Interviewer: The target is a GST C-terminal domain-containing protein from Solanum: MCHQLMGAMYKVCYGKGEEKEKGCDETFEVLKYLDNELQNKKFFGGDNIGFIDIVASYIALWFGAIQEAIGMELLTKQKFPRLSKWIDEFLCCRIVKENLPNREVLVPLYKAQFAAATQKVSS

The starting binder is: SKLAELRRKMKEMQEEEIRSFRRIFYKLFEELLEREDKKGKGKESKKVREREEKALKELLKDFEKFMRDQFKGFDRALDEEEAEEKKGD

Structure prediction before any mutation:
Amino acid sequence: MCHQLMGAMYKVCYGKGEEKEKGCDETFEVLKYLDNELQNKKFFGGDNIGFIDIVASYIALWFGAIQEAIGMELLTKQKFPRLSKWIDEFLCCRIVKENLPNREVLVPLYKAQFAAATQKVSS
Amino acid sequence: SKLAELRRKMKEMQEEEIRSFRRIFYKLFEELLEREDKKGKGKESKKVREREEKALKELLKDFEKFMRDQFKGFDRALDEEEAEEKKGD
């Protein structure tokens, strides 16, 4: 699942036309699965962060900055309400707040990486 | 040069990001293990812990490779721009 999402987001970030659309579809399928799997739980591990939460945590830590950098709204409260709440709860954890890089730093980094790769493909 | 400084800054930011994510993963995992020990799940918890730690290490290796591969594209694009500036166009 984590590799599937990474591969899908590669297509969204660097793909064109049909390949990009396929990446978006694959991204939505993974996010939909995770949103449904949460049901009414705070975390995948219940009241506390479990192992599945740790494995999936890059979604909470990384995905928001990526979608902002590419100017897309893939993960939204309207489409994935439970997963969005999970992200908010995860980001409020002490360990995460103390160690997560600022989004102000991450978004420009990703924009520069994607712009450079896109320019090479275009020329 | 200014391009060399930009490359250095971007690489440092990327490596700091990777270190931050790794730190979060391991601190959360340590907290999980401590919580399971307090619930008295001795023998089976140890075997599950070993499996989970191995899986976490493999996930982190794959995630970090994915992140660093993105920088290789950026790095190569800067090399090409620097070479074109030397041509005087």
């Amino acid at each position: 699942m984590c590799h599937q999402l990474m591969g899908a987001m590669y297509k969204v970030c660097y793909g064109k036309g049909e390949e990009k659309e396929k990446g978006c579809d694959e991204t939505f399928e993974v996010l939909k699965y995770l949103d449904n799997e949460l049901q009414n739980k705070k975390f995948f591990g219940g009241d506390n962060i479990g192992f599945i939460d740790i494995v999936a945590s890059y979604i909470a830590l990384w995905f928001g900055a990526i979608q902002e950098a590419i100017g897309m709204e893939l993960l939204t409260k309207q489409k994935f309400p439970r997963l969005s709440k999970w992200i908010d709860e995860f980001l409020c954890c002490r360990i995460v707040k103390e160690n997560l890089p600022n989004r102000e730093v991450l978004v420009p980094l990703y924009k520069a990486q994607f712009a450079a790769a896109t320019q090479k493909v275009s020329s | 040069s200014k391009l060399a400084e930009l490359r250095r800054k971007m690489k440092e930011m990327q490596e700091e990001e990777i270190r931050s994510f790794r730190r979060i993963f391991y601190k959360l995992f340590e907290e999980l293990l401590e919580r399971e020990d307090k619930k008295g799940k001795g023998k089976e918890s140890k075997k599950v812990r070993e499996r989970e730690e191995k899986a976490l290490k493999e996930l982190l290796k794959d995630f970090e490779k994915f992140m660093r591969d993105q920088f290789k594209g950026f790095d190569r694009a800067l090399d090409e721009e620097e070479a074109e500036e030397k041509k005087g166009d």

Designer: All structures and outcomes here are computed predictions, untested by experiment.

Interviewer: Would the first step, F63P/E80F, disrupt binding?

Designer: Yes, predicted binding is worse. The binder's Phe63 lies against the target's Met6, Tyr58 and Trp62; proline loses these contacts, and the binder shifts. Position 80 makes no lasting contact either way. Proline removes a ring and strains helix 2, making it the likelier cause, though it isn't tested alone.

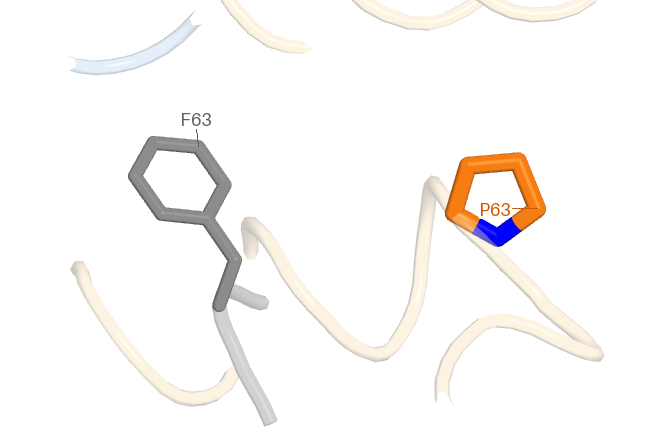
F63P, with the old binder overlaid on the new pose, the old side chain gray and the new orange; target residues, blue in close-ups, are too distant to appear. Throughout, dashed lines are the polar contacts of just the one model drawn; the text counts only contacts that most of the models share.

Interviewer: Is binding better after F25V, or not?

Designer: Better, by prediction. In helix 1, valine keeps phenylalanine's contact with the target's Ile54, while the binder's Phe21 gains target Tyr58. Perhaps the smaller side chain lets the helix settle more comfortably. This becomes the parent sequence.

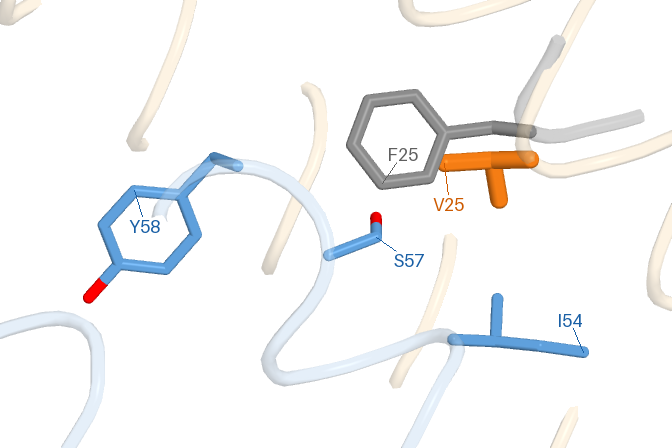
F25V beside target Ile54, Ser57 and Tyr58.

Interviewer: If we introduced E17N/L59Y/E81I, should we expect improvement?

Designer: Yes, improvement is expected. Like leucine, the binder's Tyr59 touches target Val55, but it trades Cys2 for Met6 and adds hydrogen bonds to Ser57 and the backbone there and at Tyr58. Binder Asn17 keeps glutamate's hydrogen bond to target Tyr110 but loses the one to Trp62, and Ile81 gives up target Val121. Tyrosine's ring and hydroxyl plausibly suit this partly polar site, but no edit is isolated. All three join the parent sequence.

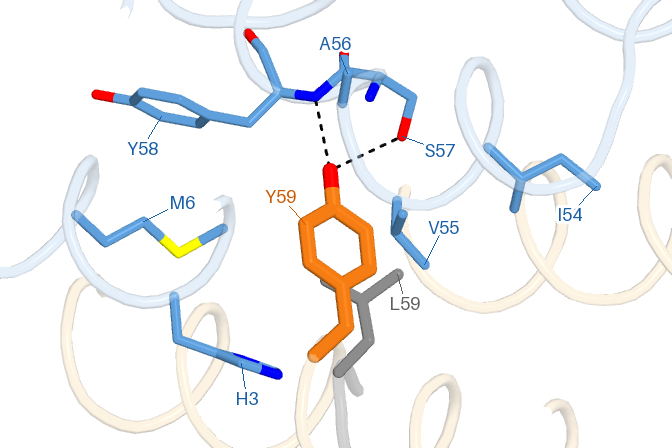
L59Y among target Met6, Val55, Ser57 and Tyr58.

Interviewer: Is the I24V variant a poorer binder than the parent sequence?

Designer: No, it is predicted to be equivalent. The shorter side chain stays against target Asn99 and Leu100, exchanging Leu61 for Ile95. Either branched hydrophobe seems to fit, and Ile24 stays.

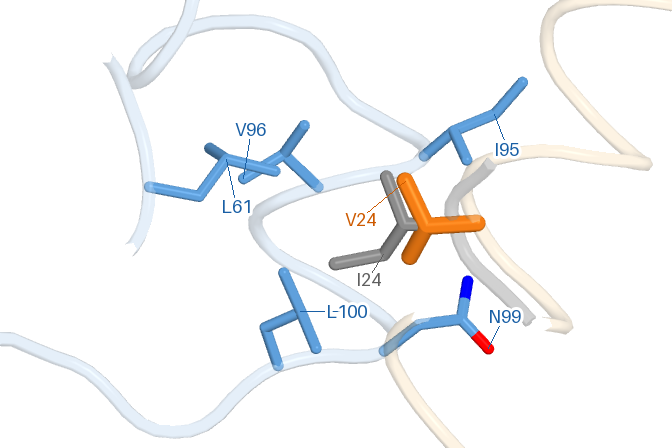
I24V near target Leu61, Ile95, Asn99 and Leu100.

Interviewer: How would you describe the impact of F66L on binding?

Designer: Negligible, the predictions suggest. Leucine in helix 2 keeps the target's Met6, Tyr10 and Tyr58, losing Met9. An aromatic ring appears optional here, but the parent sequence is unchanged.

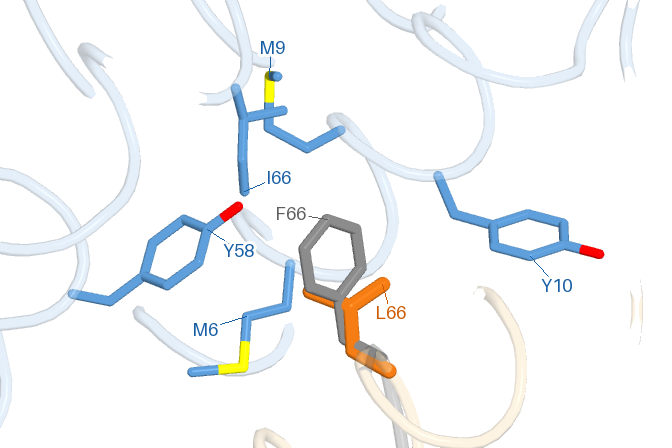
F66L facing target Met6, Met9, Tyr10 and Tyr58.

Interviewer: Would you expect I24Y to destabilise the complex?

Designer: Yes, the modelled complex is far worse. Tyrosine keeps target Leu61 and Leu100, loses Asn99, and reaches Phe90, Ile95 and Val96. Meanwhile, the binder's Ser20 leaves target Pro101, and its Phe21 leaves Tyr58. Since valine is tolerated, I infer that the large ring crowds this hydrophobic site and displaces its neighbours. The edit is dropped.

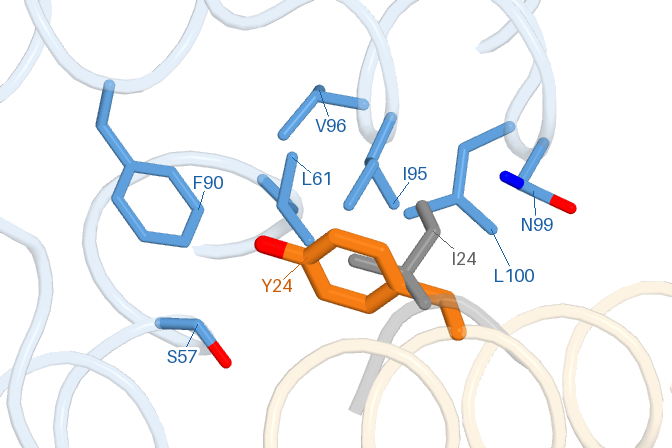
I24Y among target Leu61, Phe90, Ile95, Val96 and Leu100.

Interviewer: Would S20T/F21E disrupt binding?

Designer: No, predicted binding looks undisturbed. Binder Glu21 loses phenylalanine's contacts with target Tyr58 and Leu61, but hydrogen-bonds to Ser57 and Trp62. Binder position 20 moves from target Pro101 to Trp62 and Asn99. The polar bonds may offset the lost packing. Neither edit is kept.

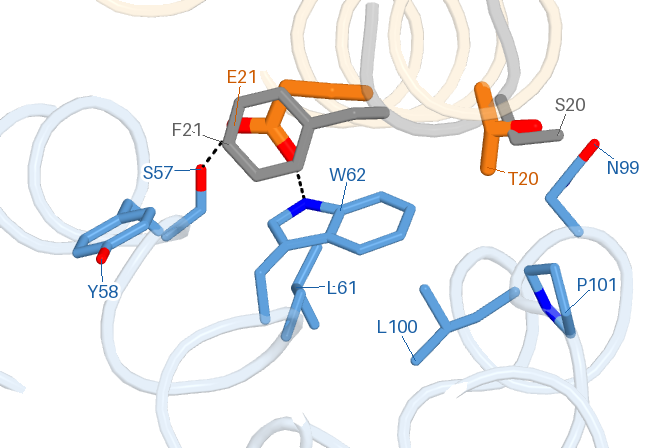
S20T/F21E near target Ser57, Trp62, Asn99 and Pro101.

Interviewer: Is binding better after I24R/F63Y, or not?

Designer: Not better; it is predicted to be much worse. Binder Arg24 abandons target Leu61 and Leu100 and hydrogen-bonds to Asn99's backbone. Binder Tyr63 keeps phenylalanine's partners and adds a hydrogen bond to target Trp62. I suspect the long, charged arginine suits its hydrophobic site poorly, but the effects aren't separated. Both edits are discarded.

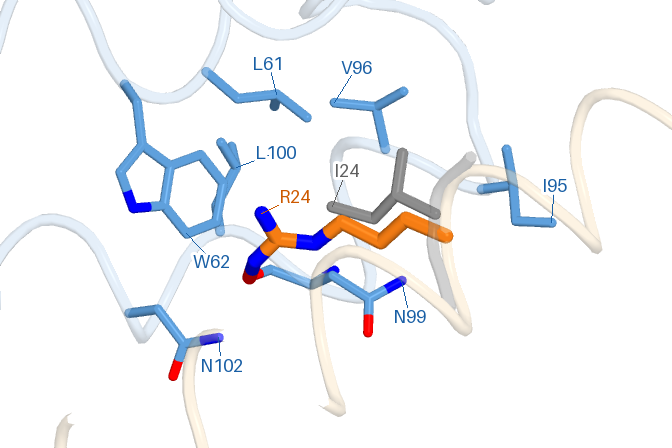
I24R beside target Leu61, Asn99 and Leu100.

Interviewer: With Q14N/E80V, should we expect the binder to improve?

Designer: No, expect no meaningful change. The binder's Gln14 hydrogen-bonds to target Tyr110 and Gln113, whereas the shorter asparagine only grazes Gln113. Binder Asn17 also loses its bond to Tyr110, and position 80 leaves target Lys120. These contacts seem dispensable, unless a new salt bridge from binder Glu31 to target Arg94 compensates. The parent sequence stands.

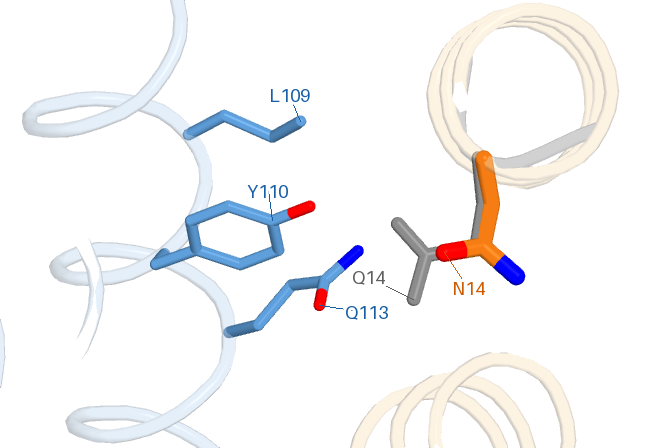
Q14N near target Leu109, Tyr110 and Gln113.

Interviewer: Is M10Y/Y59T/M67F a poorer binder than the parent sequence?

Designer: Yes, poorer in the prediction. Binder Thr59 retains only target Val55, losing Met6 and tyrosine's hydrogen bonds. The binder's Tyr10 and Phe67 keep the methionines' contacts and add target Ala112 and Ile66, respectively. Losing tyrosine's reach is a plausible cause, though the new rings could contribute. None is kept.

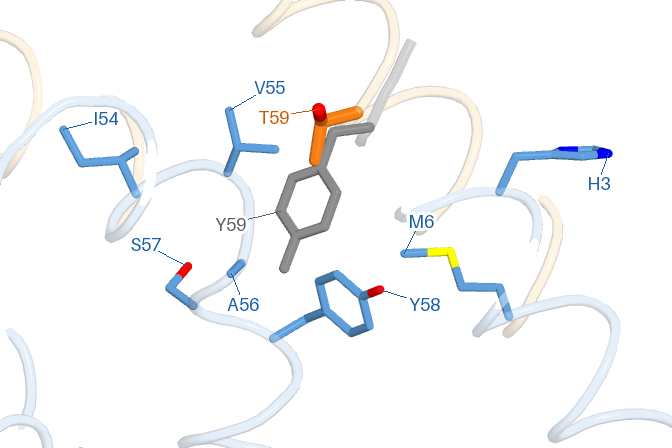
Y59T beside target Met6, Val55, Ser57 and Tyr58.

Interviewer: How would you describe the impact of F21W?

Designer: Strongly negative, by prediction. Tryptophan keeps target Tyr58, Leu61 and Trp62 and adds Ser57. However, the binder's Gln14 and Asn17 lose their hydrogen bonds to target Tyr110, and its Tyr59 loses one to Ser57's backbone. Such losses are tolerated in other steps, so contacts alone don't explain the drop. The larger ring may simply be too bulky, and Phe21 stays.

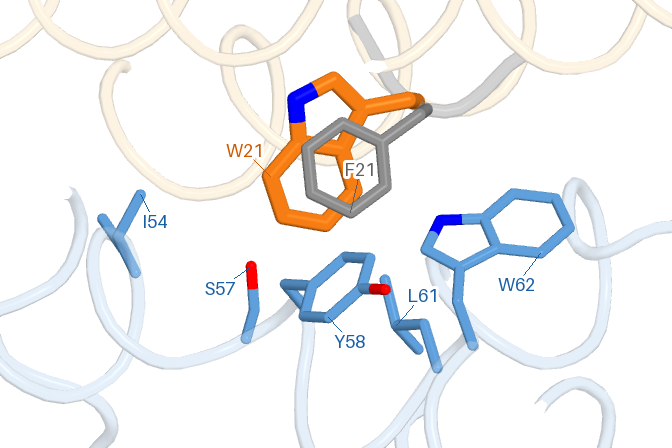
F21W against target Ser57, Tyr58, Leu61 and Trp62.

Interviewer: Would you expect F21E/E52H to destabilise the complex?

Designer: No, predicted stability stays about the same. Binder Glu21 again swaps hydrophobic packing for hydrogen bonds to target Ser57 and Trp62, while binder His52 rests against target Phe51 as glutamate does. Position 21 seems to accept polarity more readily than extra bulk. Neither edit carries forward.

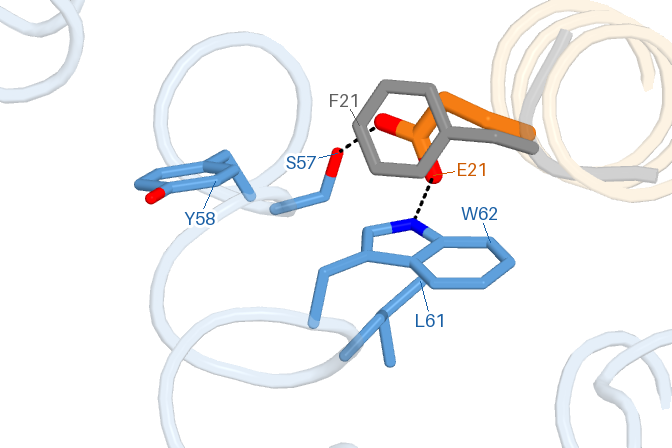
F21E beside target Ser57, Tyr58, Leu61 and Trp62.

Interviewer: Would M13Y/L28M disrupt binding?

Designer: No, modelled binding barely changes. Binder Tyr13 keeps target Leu109, adds Val105 and Leu106, and hydrogen-bonds to Asn102's backbone. Binder Met28 adds target Ile49 and Cys93 to leucine's Ile54, Phe90 and Ile95. Losses elsewhere, including binder Ile24's contact with target Leu61, may cancel these gains. The parent sequence remains.

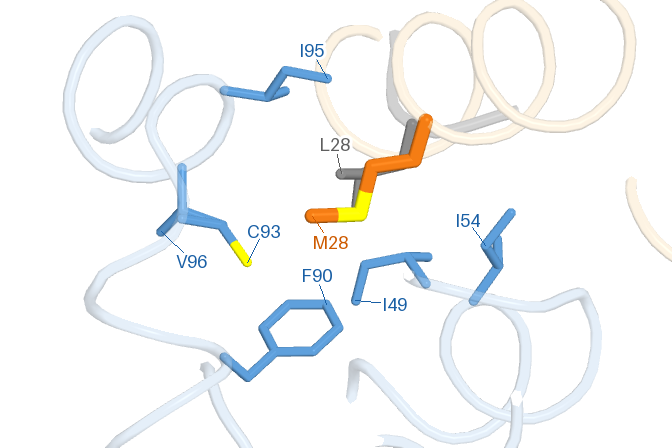
L28M among target Ile49, Ile54, Phe90, Cys93 and Ile95.

Interviewer: Is binding better after Q14N/E52R/F66Y, or not?

Designer: Not better; it is predicted to be unchanged. Binder Asn14 again lacks glutamine's hydrogen bonds, and binder Arg52 still touches target Phe51 despite the reversed charge. Binder Tyr66 keeps target Met6 and Tyr58, hydrogen-bonding to the latter, but loses Met9 and Tyr10. These positions appear permissive, and the edits are left out.

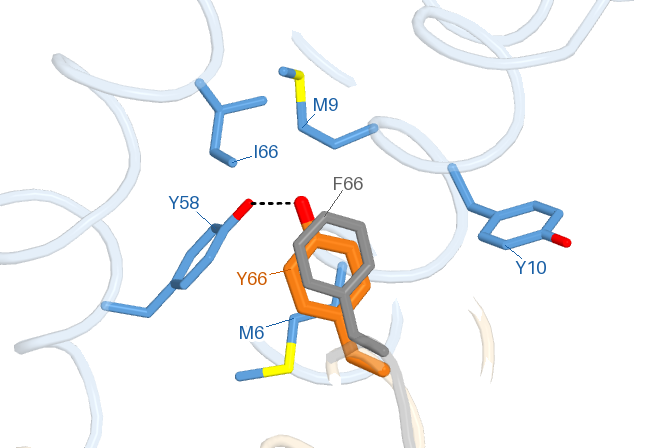
F66Y near target Met6, Met9, Tyr10 and Tyr58.

Interviewer: If we introduced M10V/L32V, should we expect improvement?

Designer: No, expect much the same binding. Binder Val10 keeps methionine's contacts with target Leu109 and Gln113. Binder Val32 retains target Gly50 but falls short of Phe51 and Ile54. Smaller hydrophobes seem sufficient at both spots, though neither is adopted.

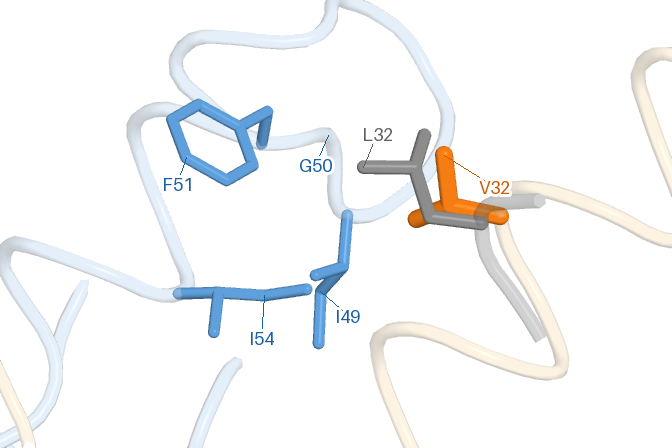
L32V beside target Gly50, Phe51 and Ile54.

Interviewer: Is G73A/A77G a poorer binder than the parent sequence?

Designer: No, it is predicted to bind better. In helix 2, the binder's Gly73 only brushes target Ala117, whereas alanine rests against Tyr14. Binder position 77 goes from firm contact with target Ala116 to skimming Ala116, Ala117 and Gln119. Elsewhere, binder Phe66 gains target Ile66, and the Glu31 salt bridge to target Arg94 appears. Moving a methyl group one turn along may seat the helix better, but neither edit is tested alone. Both are kept.

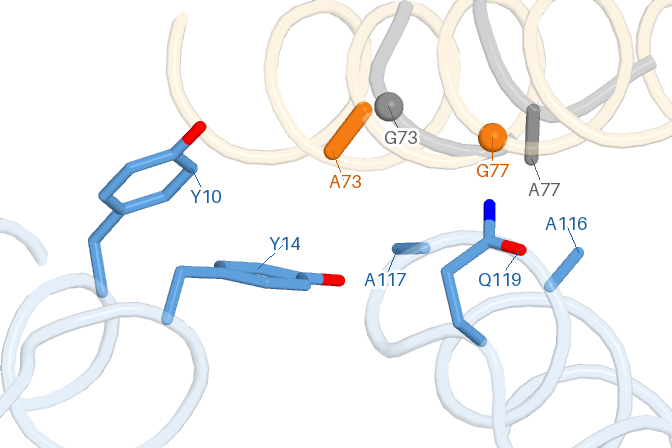
G73A/A77G near target Tyr14, Ala116, Ala117 and Gln119.

Interviewer: Which design comes out best overall?

Designer: The one carrying E17N/F25V/L59Y/G73A/A77G/E81I. It is predicted to bind far better than the start, with a confidently modelled interface: SKLAELRRKMKEMQEENIRSFRRIVYKLFEELLEREDKKGKGKESKKVREREEKALKEYLKDFEKFMRDQFKAFDRGLDEIEAEEKKGD

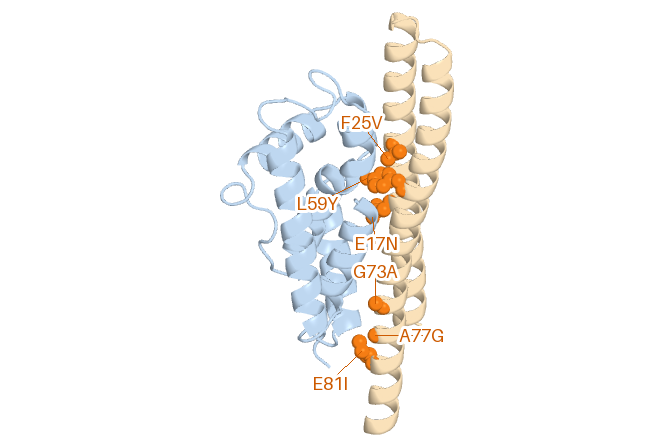
The final complex, with the target pale blue, the binder pale orange and side chains that differ from the start as orange spheres.

Interviewer: What does this target want from a binder?

Designer: The predictions favor two helices presenting well-fitted hydrophobic side chains. On helix 1, that means a compact, branched residue at 24 against target Leu100, valine at 25 against Ile54, and leucine or methionine at 28 by Phe90 and Ile95. Position 21, facing target Trp62, accepts phenylalanine or a hydrogen-bonding glutamate.

On helix 2, the favored design has Tyr59 bonding around target Ser57, Phe63 against Met6, Tyr58 and Trp62, and the Ala73/Gly77 pair near target Tyr14 and Ala116. Binder positions 14, 52 and 66 tolerate the alternatives tried.

The predictions argue against tryptophan at 21 and tyrosine at 24. Less certainly, since they come with other edits, they disfavor arginine at 24, threonine at 59 and proline at 63. Fit appears to matter more than the number of target residues a side chain touches.